Nanobody mutations against a DUF1573 domain-containing protein

The target was a DUF1573 domain-containing protein from Bacteroides heparinolyticus.

Target sequence: VVAIGNPIHNPMVKELYLKIIRGEEVRGEDKTKVVKTKLDIDHTSVSLGSFDWKEEQKATFVLKNIGDKLLVIEGVSTSCGCTTVTYSKEPVQPDKEIVLEVSYKAEHPEHFNKTITVYCNAETSPLVLQINGDAK

Starting nanobody: QVQLQESGGGLVQPGGSLRLSCAASGFTSSIIDMRWYRQAPGEEREFVAFINVGNGNTNYADSVKGRFTISRDNGKNTLYLQMNSLKPEDTAVYFCVAIDNNLKLSWGQGTQVTVSS

Computed backbone of the complex, before any changes:
């Protein structure tokens, strides 16, 4: 029985949809709630310092699921193609962490401040992270 | 299997200093980031500092800037935290953390730091 449309992009609807497909019982309370968890973020900005613009730089951000529901990262966007983000796509259990590795490769010397936007099923979504530095 | 062993904790007076060490071994992957976290009784675990292994860049929580220094011995895979001007608020279990290039975190067992008269 399909209780919802086909909206794969909303984590609450995605979770309910998965329950229906798996044949799991869906309770009335679950149908009316947005599935949200709580996120702890130890820092939202990382300085890469001064470096040779020709060298790729990497930094990490650590997110922890401090709520009682699964944490799902729906997507990540970056302010430029010079920045890419790698992370596990698996849902994050309560009390577990996920690492986002950010790679920055300058196309020319620049002083920069780039943003990474993380969409997830937490109250803090969208979460904005920053990397900055001086690619010389 | 990665093993992280902290040492150097203890009891110290306010205003005092301690140096924590973390010996890391058992790597099957490259380590890209090493960190210190702390947890006081009844509180959530709190970020203290990290060091990027590739370029040596460091970052600190605001509550410890200017008082704590994270560093690393390139040849021995040992992480350090020099803690100066210690305050009662710094009392906590301090954990060493390593992140490998598969983005897996490994946690140490922790070492107790107590700042009290």
């Amino acid at each position: 029985v399909v209780a919802i449309g086909n909206p794969i992009h909303n984590p609450m609807v995605k979770e309910l949809y998965l329950k229906i497909i798996r044949g799991e019982e869906v309770r009335g309370e679950d149908k009316t709630k947005v599935v949200k968890t709580k996120l702890d973020i130890d820092h939202t900005s990382v300085s890469l310092g001064s470096f040779d613009w020709k060298e790729e730089q990497k930094a990490t951000f650590v997110l922890k699921n401090i709520g009682d529901k699964l944490l799902v990262i729906e997507g990540v966007s970056t302010s430029c193609g010079c920045t890419t983000v790698t992370y596990s796509k698996e849902p994050v259990q309560p009390d577990k962490e996920i690492v986002l590795e950010v790679s920055y490769k300058a196309e020319h010397p620049e002083h920069f401040n780039k943003t990474i936007t993380v969409y997830c099923n937490a109250e803090t979504s969208p979460l904005v992270l920053q990397i900055n530095g001086d690619a010389k | 299997q990665v093993q992280l062993q902290e040492s150097g904790g203890g009891l110290v007076q306010p205003g005092g200093s301690l140096r924590l060490s973390c010996a890391a071994s058992g790597f099957t992957s490259s380590i890209i980031d090493m960190r210190w976290y702390r947890q006081a009784p009844g509180e959530e675990r709190e970020f203290v500092a990290f060091i990027n292994v590739g370029n040596g860049n460091t970052n600190y929580a605001d509550s410890v800037k200017g008082r704590f220094t994270i560093s690393r011995d390139n040849g021995k895979n040992t992480l350090y935290l020099q803690m100066n001007s210690l305050k009662p608020e710094d009392t906590a279990v301090y954990f060493c953390v390593a992140i490998d290039n598969n983005l897996k975190l490994s946690w140490g067992q922790g070492t107790q730091v107590t700042v009290s008269s």

Every structure and every effect on binding described here came from computation, and none was measured.

The first design put Arg35Tyr + Asn55Met + Ile99Gln into the starting nanobody, and predicted binding was greatly reduced. Arg35 in CDR1 had formed a salt bridge with target Asp42 and hydrogen bonds with target Thr60. Asn55 in CDR2 had hydrogen-bonded to target Gln57, and Ile99 in CDR3 had rested against target Val99. The variant could not be placed reliably on the target. Losing the arginine's bonds was a plausible cause, but the three mutations could not be separated.

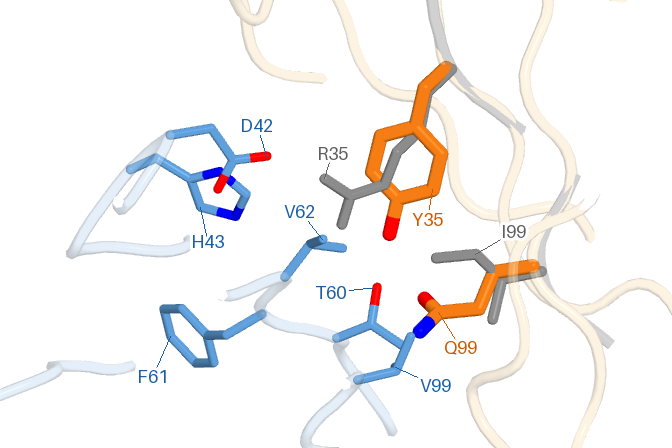
Arg35Tyr and Ile99Gln laid onto the earlier pose near target Asp42, Thr60 and Val99, with old side chains gray, new ones orange and target residues blue. The close-ups each come from a single predicted structure, whose polar contacts are dashed; some don't hold up in repeat predictions, and the text doesn't count them.

Asn52His, in CDR2, was inferior to the starting design by the score. The asparagine had hydrogen-bonded to the backbone of target Lys58, whereas histidine only lay against that residue. Contact from the ring apparently did not make up for the bond.

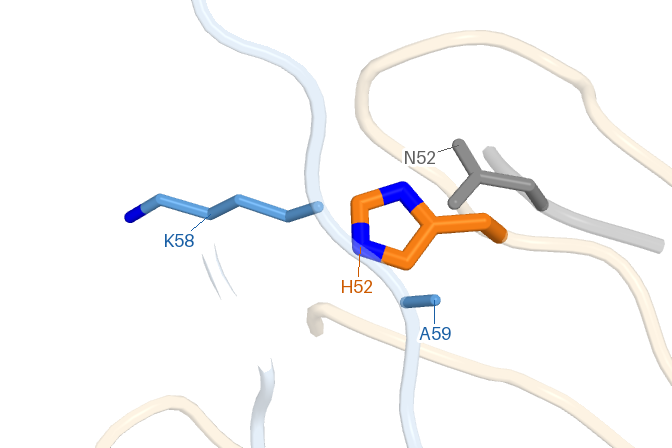
Asn52His beside target Lys58 and Ala59.

The calculation strongly disfavored Leu105Arg. This CDR3 leucine had covered target Val62 and Val99, and with arginine no dependable binding arrangement emerged. Two valines offer a charged group nothing in exchange for the water it must shed, which probably explained the result.

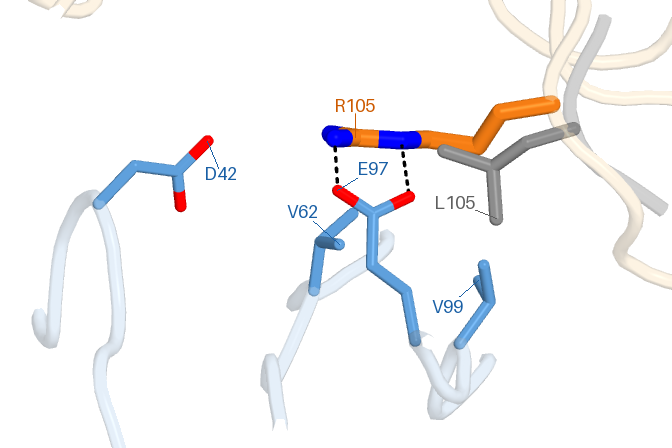
Leu105Arg with target Asp42, Val62, Glu97 and Val99.

Asn52Gln left predicted binding essentially unchanged. Glutamine preserved the hydrogen bond to the backbone of target Lys58 and also touched target Ala59. Set beside the histidine result, this suggested that keeping the amide's bond mattered more than exact length. The starting nanobody remained the best design so far.

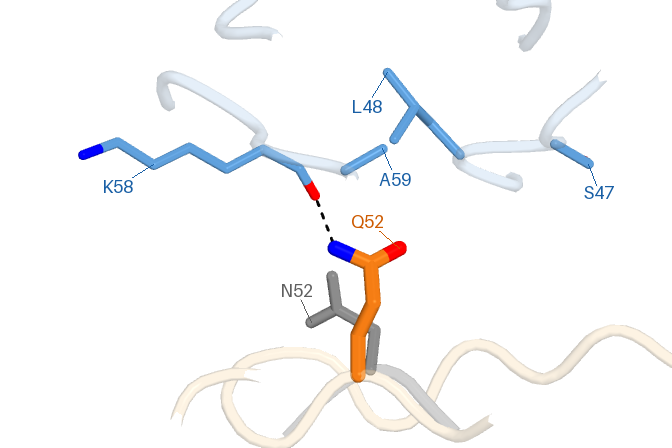
Asn52Gln among target Ser47, Leu48, Lys58 and Ala59.

With Ile99Ser, predicted binding was greatly improved. Isoleucine's contact with target Val99 gave way to a serine that sat against target Thr60 and hydrogen-bonded to it. Elsewhere, binder Ile32 gained contacts with target Lys58, Ala59 and Glu101, while binder Tyr37 lost its hydrogen bond to target Asp42 and binder Leu103 left target Val99 and Glu101. The small hydroxyl side chain may have both suited the threonine and let CDR1 settle closer. This became the best design so far.

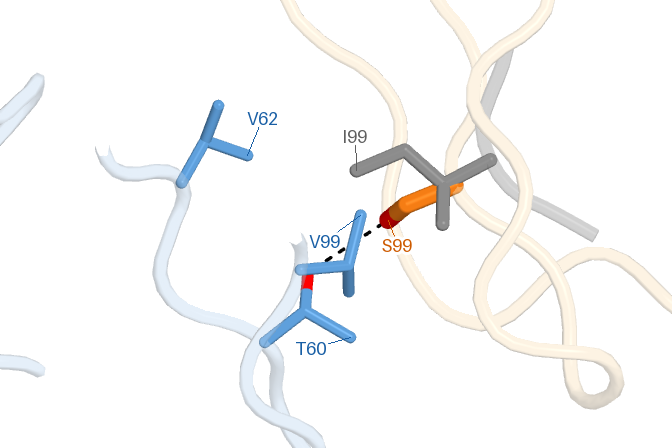
Ile99Ser near target Thr60, Val62 and Val99.

On the Ser99 background, Asn57Ala made little difference to the score and was not kept. In this design the CDR2 asparagine lay against target Ser47 and Leu48 without a hydrogen bond, and alanine merely grazed Ser47. Those contacts seemed to contribute little.

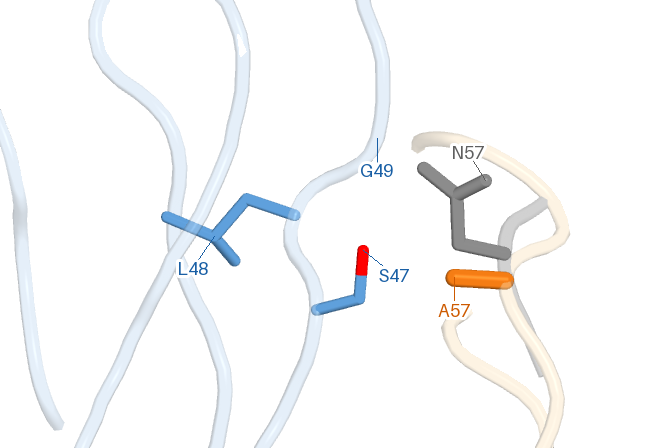
Asn57Ala alongside target Ser47, Leu48 and Gly49.

Phe50Leu + Asn52Thr + Asn101Glu was expected to hurt binding badly. Binder Phe50 had leaned on target His43 and Val46, Asn52 had bonded to the backbone of target Lys58, and Asn101 had just brushed target Glu101. The nanobody now docked differently, with Leu50 and Thr52 against target Pro126 and the new glutamate just reaching target Arg22. Altering two CDR2 contacts together may have undermined the original site, though no single mutation could be blamed.

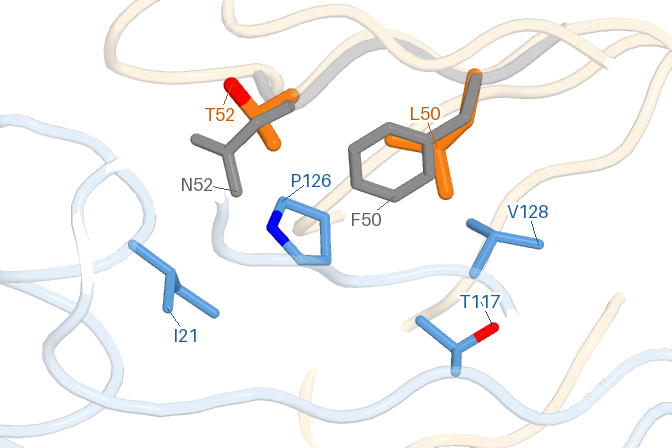
Phe50Leu and Asn52Thr near target Ile21, Thr117, Pro126 and Val128, with the old binder laid onto the new pose.

Arg35Lys + Asn52Leu + Asn59Gln was far inferior by the score. The original residues had bonded, respectively, to target Asp42 and Thr60, the Lys58 backbone, and His43. The pose shifted and none of the replacements held a lasting contact. The salt bridge from binder Glu44 to target Lys64 also disappeared. Keeping a positive charge at position 35 was not enough in this combination, perhaps because lysine lacks arginine's broad array of hydrogen-bond donors.

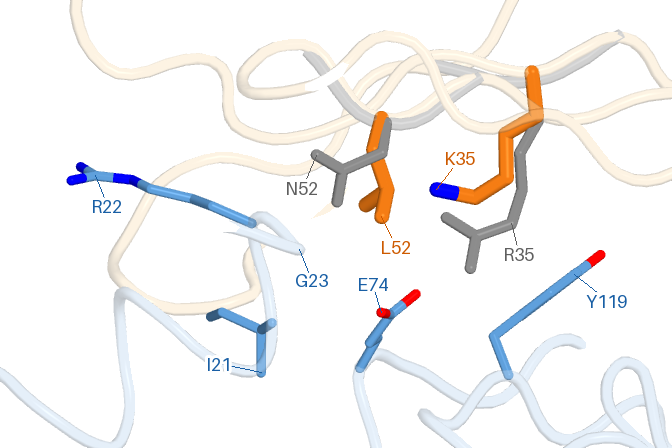
Arg35Lys and Asn52Leu with target Ile21, Arg22, Glu74 and Tyr119, the old binder laid onto the new pose.

Asn52Phe alone sharply reduced predicted binding. No convincing complex was modelled. A phenyl ring cannot replace the hydrogen bond to the backbone of target Lys58, and it was probably too bulky to sit so near the target's main chain.

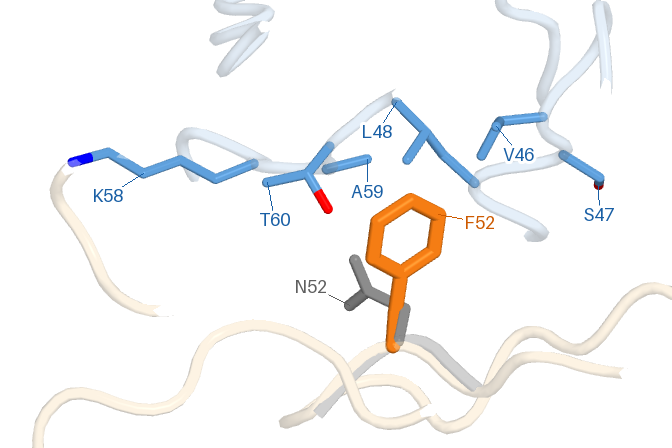
Asn52Phe laid onto the earlier pose near target Leu48, Lys58 and Ala59.

Gly54Asn + Asn55Thr + Asn57Ala, all in CDR2, was favored by the calculation. Glycine had made no stable contact, but Asn54 hydrogen-bonded to target Gln57, formerly a partner of Asn55. Thr55 retained its predecessor's bond to the backbone of target Leu48 and nestled against target Phe51 and Gln57, while Ala57 touched target Leu48. Since Asn57Ala alone had been neutral, the gain likely came from position 54, 55 or both, which together preserved the polar bonds and added packing. All three mutations joined Ser99 in the best design so far.

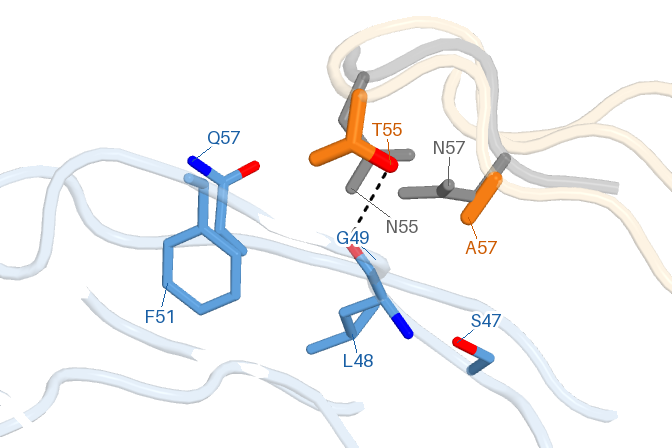
Asn55Thr and Asn57Ala with target Ser47, Leu48, Phe51 and Gln57.

Phe50Tyr was superior by the score and was carried forward. The ring still lay on target His43 and Val46, and the added hydroxyl showed no hydrogen bond to the target, so its own contacts did not explain the gain. Subtle reseating may have contributed: binder Arg35 gained a hydrogen bond to target His43, and the packing of binder Asp33 moved from target Ala59 to Thr60. Against that, binder Glu44 lost its salt bridge with target Lys64 and approached the like charge of target Asp40.

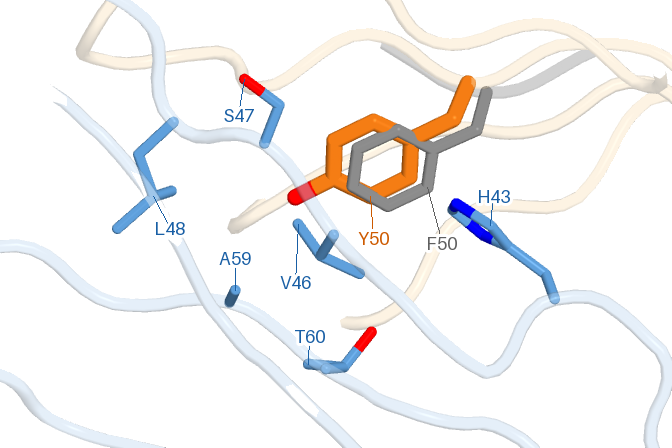
Phe50Tyr with target His43, Val46, Ala59 and Thr60.

Predicted binding fell steeply with Arg35His. Arginine had hydrogen-bonded to target His43 and to both the side chain and backbone of target Thr60. The variant adopted another pose, in which histidine only skimmed target Pro7 and Tyr17. This single mutation showed the arginine's importance in the model, presumably because a shorter, mostly neutral side chain could not span the same partners.

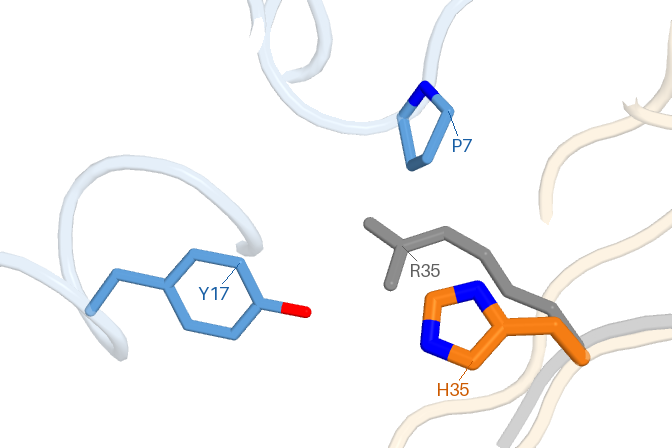
Arg35His near target Pro7 and Tyr17, with the old binder laid onto the new pose.

Asp33Leu was heavily disfavored by the calculation. The CDR1 aspartate had hydrogen-bonded to both the backbone and side chain of target Thr60, and the leucine variant found no well-defined position on the target. Leucine has a similar branched shape but no polar tip, so it would likely leave those groups covered and unpaired.

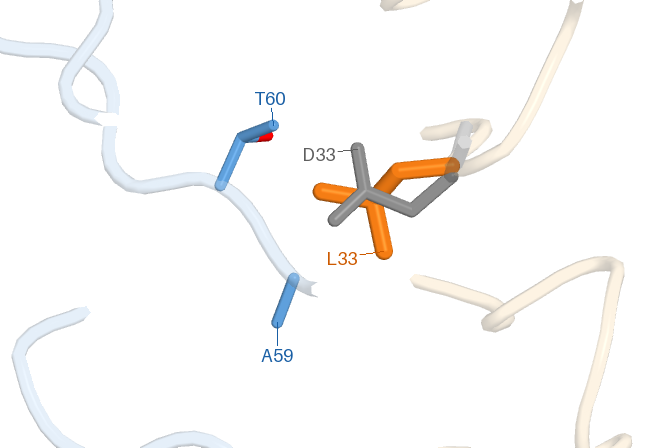
Asp33Leu laid onto the earlier pose beside target Ala59 and Thr60.

For Arg35Met + Tyr50Ser + Asn59Tyr, predicted binding was much reduced, and the placement of the nanobody was uncertain. The mutations removed the arginine bonded to target His43 and Thr60, the ring over target His43 and Val46, and the asparagine bonded to target His43 and the Ser47 backbone. Given the Arg35His result, losing arginine might have sufficed, but the other two mutations were not tested alone.

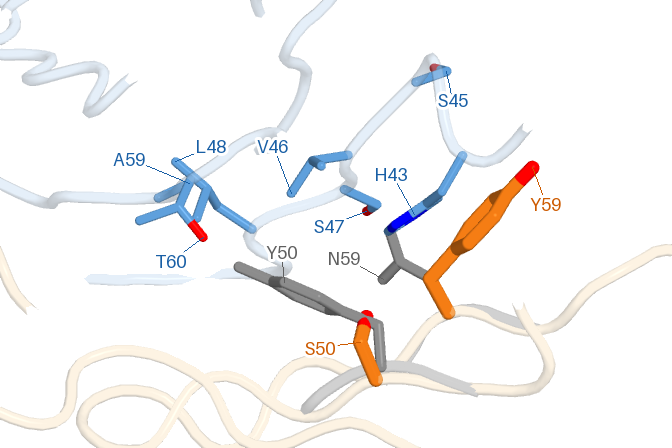
Asn59Tyr and Tyr50Ser laid onto the earlier pose near target His43, Val46 and Ser47.

Asp33Asn was expected to hurt binding, though less than leucine had. Asparagine kept both hydrogen bonds to target Thr60, but its packing moved to target Ala59. Binder Asn59 lost its bond to target His43, and binder Thr55 traded packing against target Phe51 for Leu48. A carboxylate may accept these hydrogen bonds more strongly than an amide, or the cost may have lain in the CDR2 rearrangement.

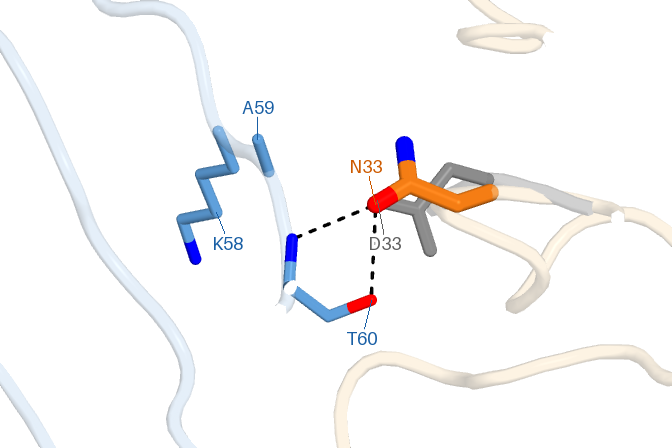
Asp33Asn next to target Lys58, Ala59 and Thr60.

By the score, Ile32Val + Asn59Ile + Leu105Trp was far inferior to the best design so far. Val32 still met target Lys58, Ala59 and Thr60 but no longer reached Glu101. Ile59 lay against target His43 and Val46, without the former hydrogen bonds to His43 and the Ser47 backbone. Trp105 contacted target Val62, Glu97 and Val99, just as leucine had. Binder Arg35 exchanged its bond to target His43 for a salt bridge with Asp42, and the backbone of binder Phe47 lost its bond to that aspartate. Disruption around target His43 was a reasonable explanation, although each mutation's share was unknown.

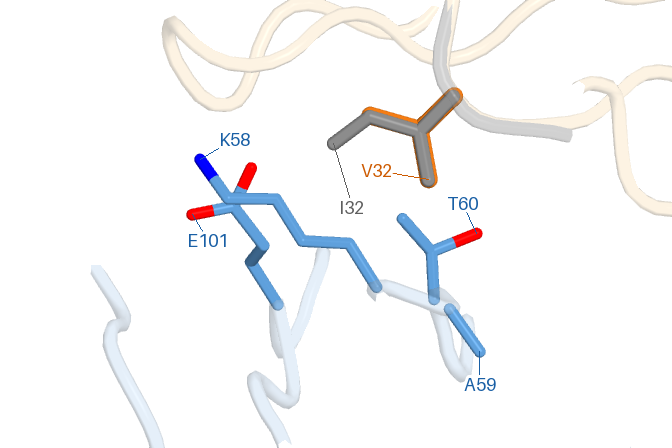
Ile32Val with target Lys58, Ala59, Thr60 and Glu101.

The best design overall carried Phe50Tyr + Gly54Asn + Asn55Thr + Asn57Ala + Ile99Ser. Its interface was modelled with confidence, and its predicted binding was greatly improved over the start.

Final nanobody: QVQLQESGGGLVQPGGSLRLSCAASGFTSSIIDMRWYRQAPGEEREFVAYINVNTGATNYADSVKGRFTISRDNGKNTLYLQMNSLKPEDTAVYFCVASDNNLKLSWGQGTQVTVSS

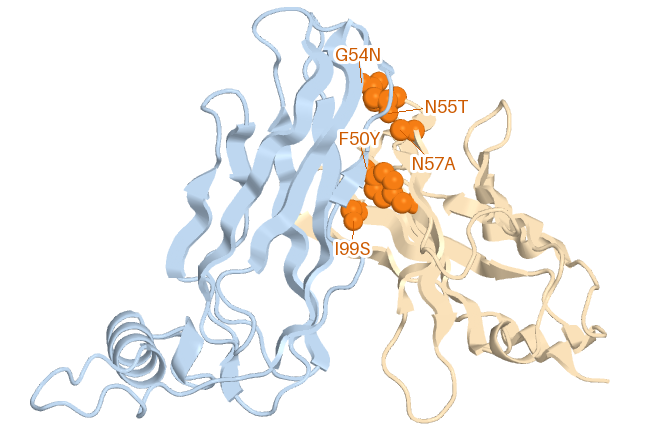
The whole final complex, with the target pale blue, the binder pale orange and the side chains that differ from the start as orange spheres.

Overall, the predictions favored a binder that surrounded target Thr60 with polar partners: aspartate at position 33, arginine at 35 and a small serine at 99. Around target His43 and Val46, they preferred tyrosine to phenylalanine at binder position 50, accompanied by Asn59, which was only varied in combinations. Binder position 52 was best served by an amide that reached the backbone of target Lys58. Binder Asn54, Thr55 and Ala57 were favored as a group against target Leu48, Phe51 and Gln57. Nonpolar contact came from binder Ile32 along target residues 58 to 60 and from binder Leu105 over target Val62 and Val99. The predictions argued against rings at 52, arginine at 105, neutral replacements for Asp33 and giving up Arg35, whose replacement was strongly disfavored in every design that included it.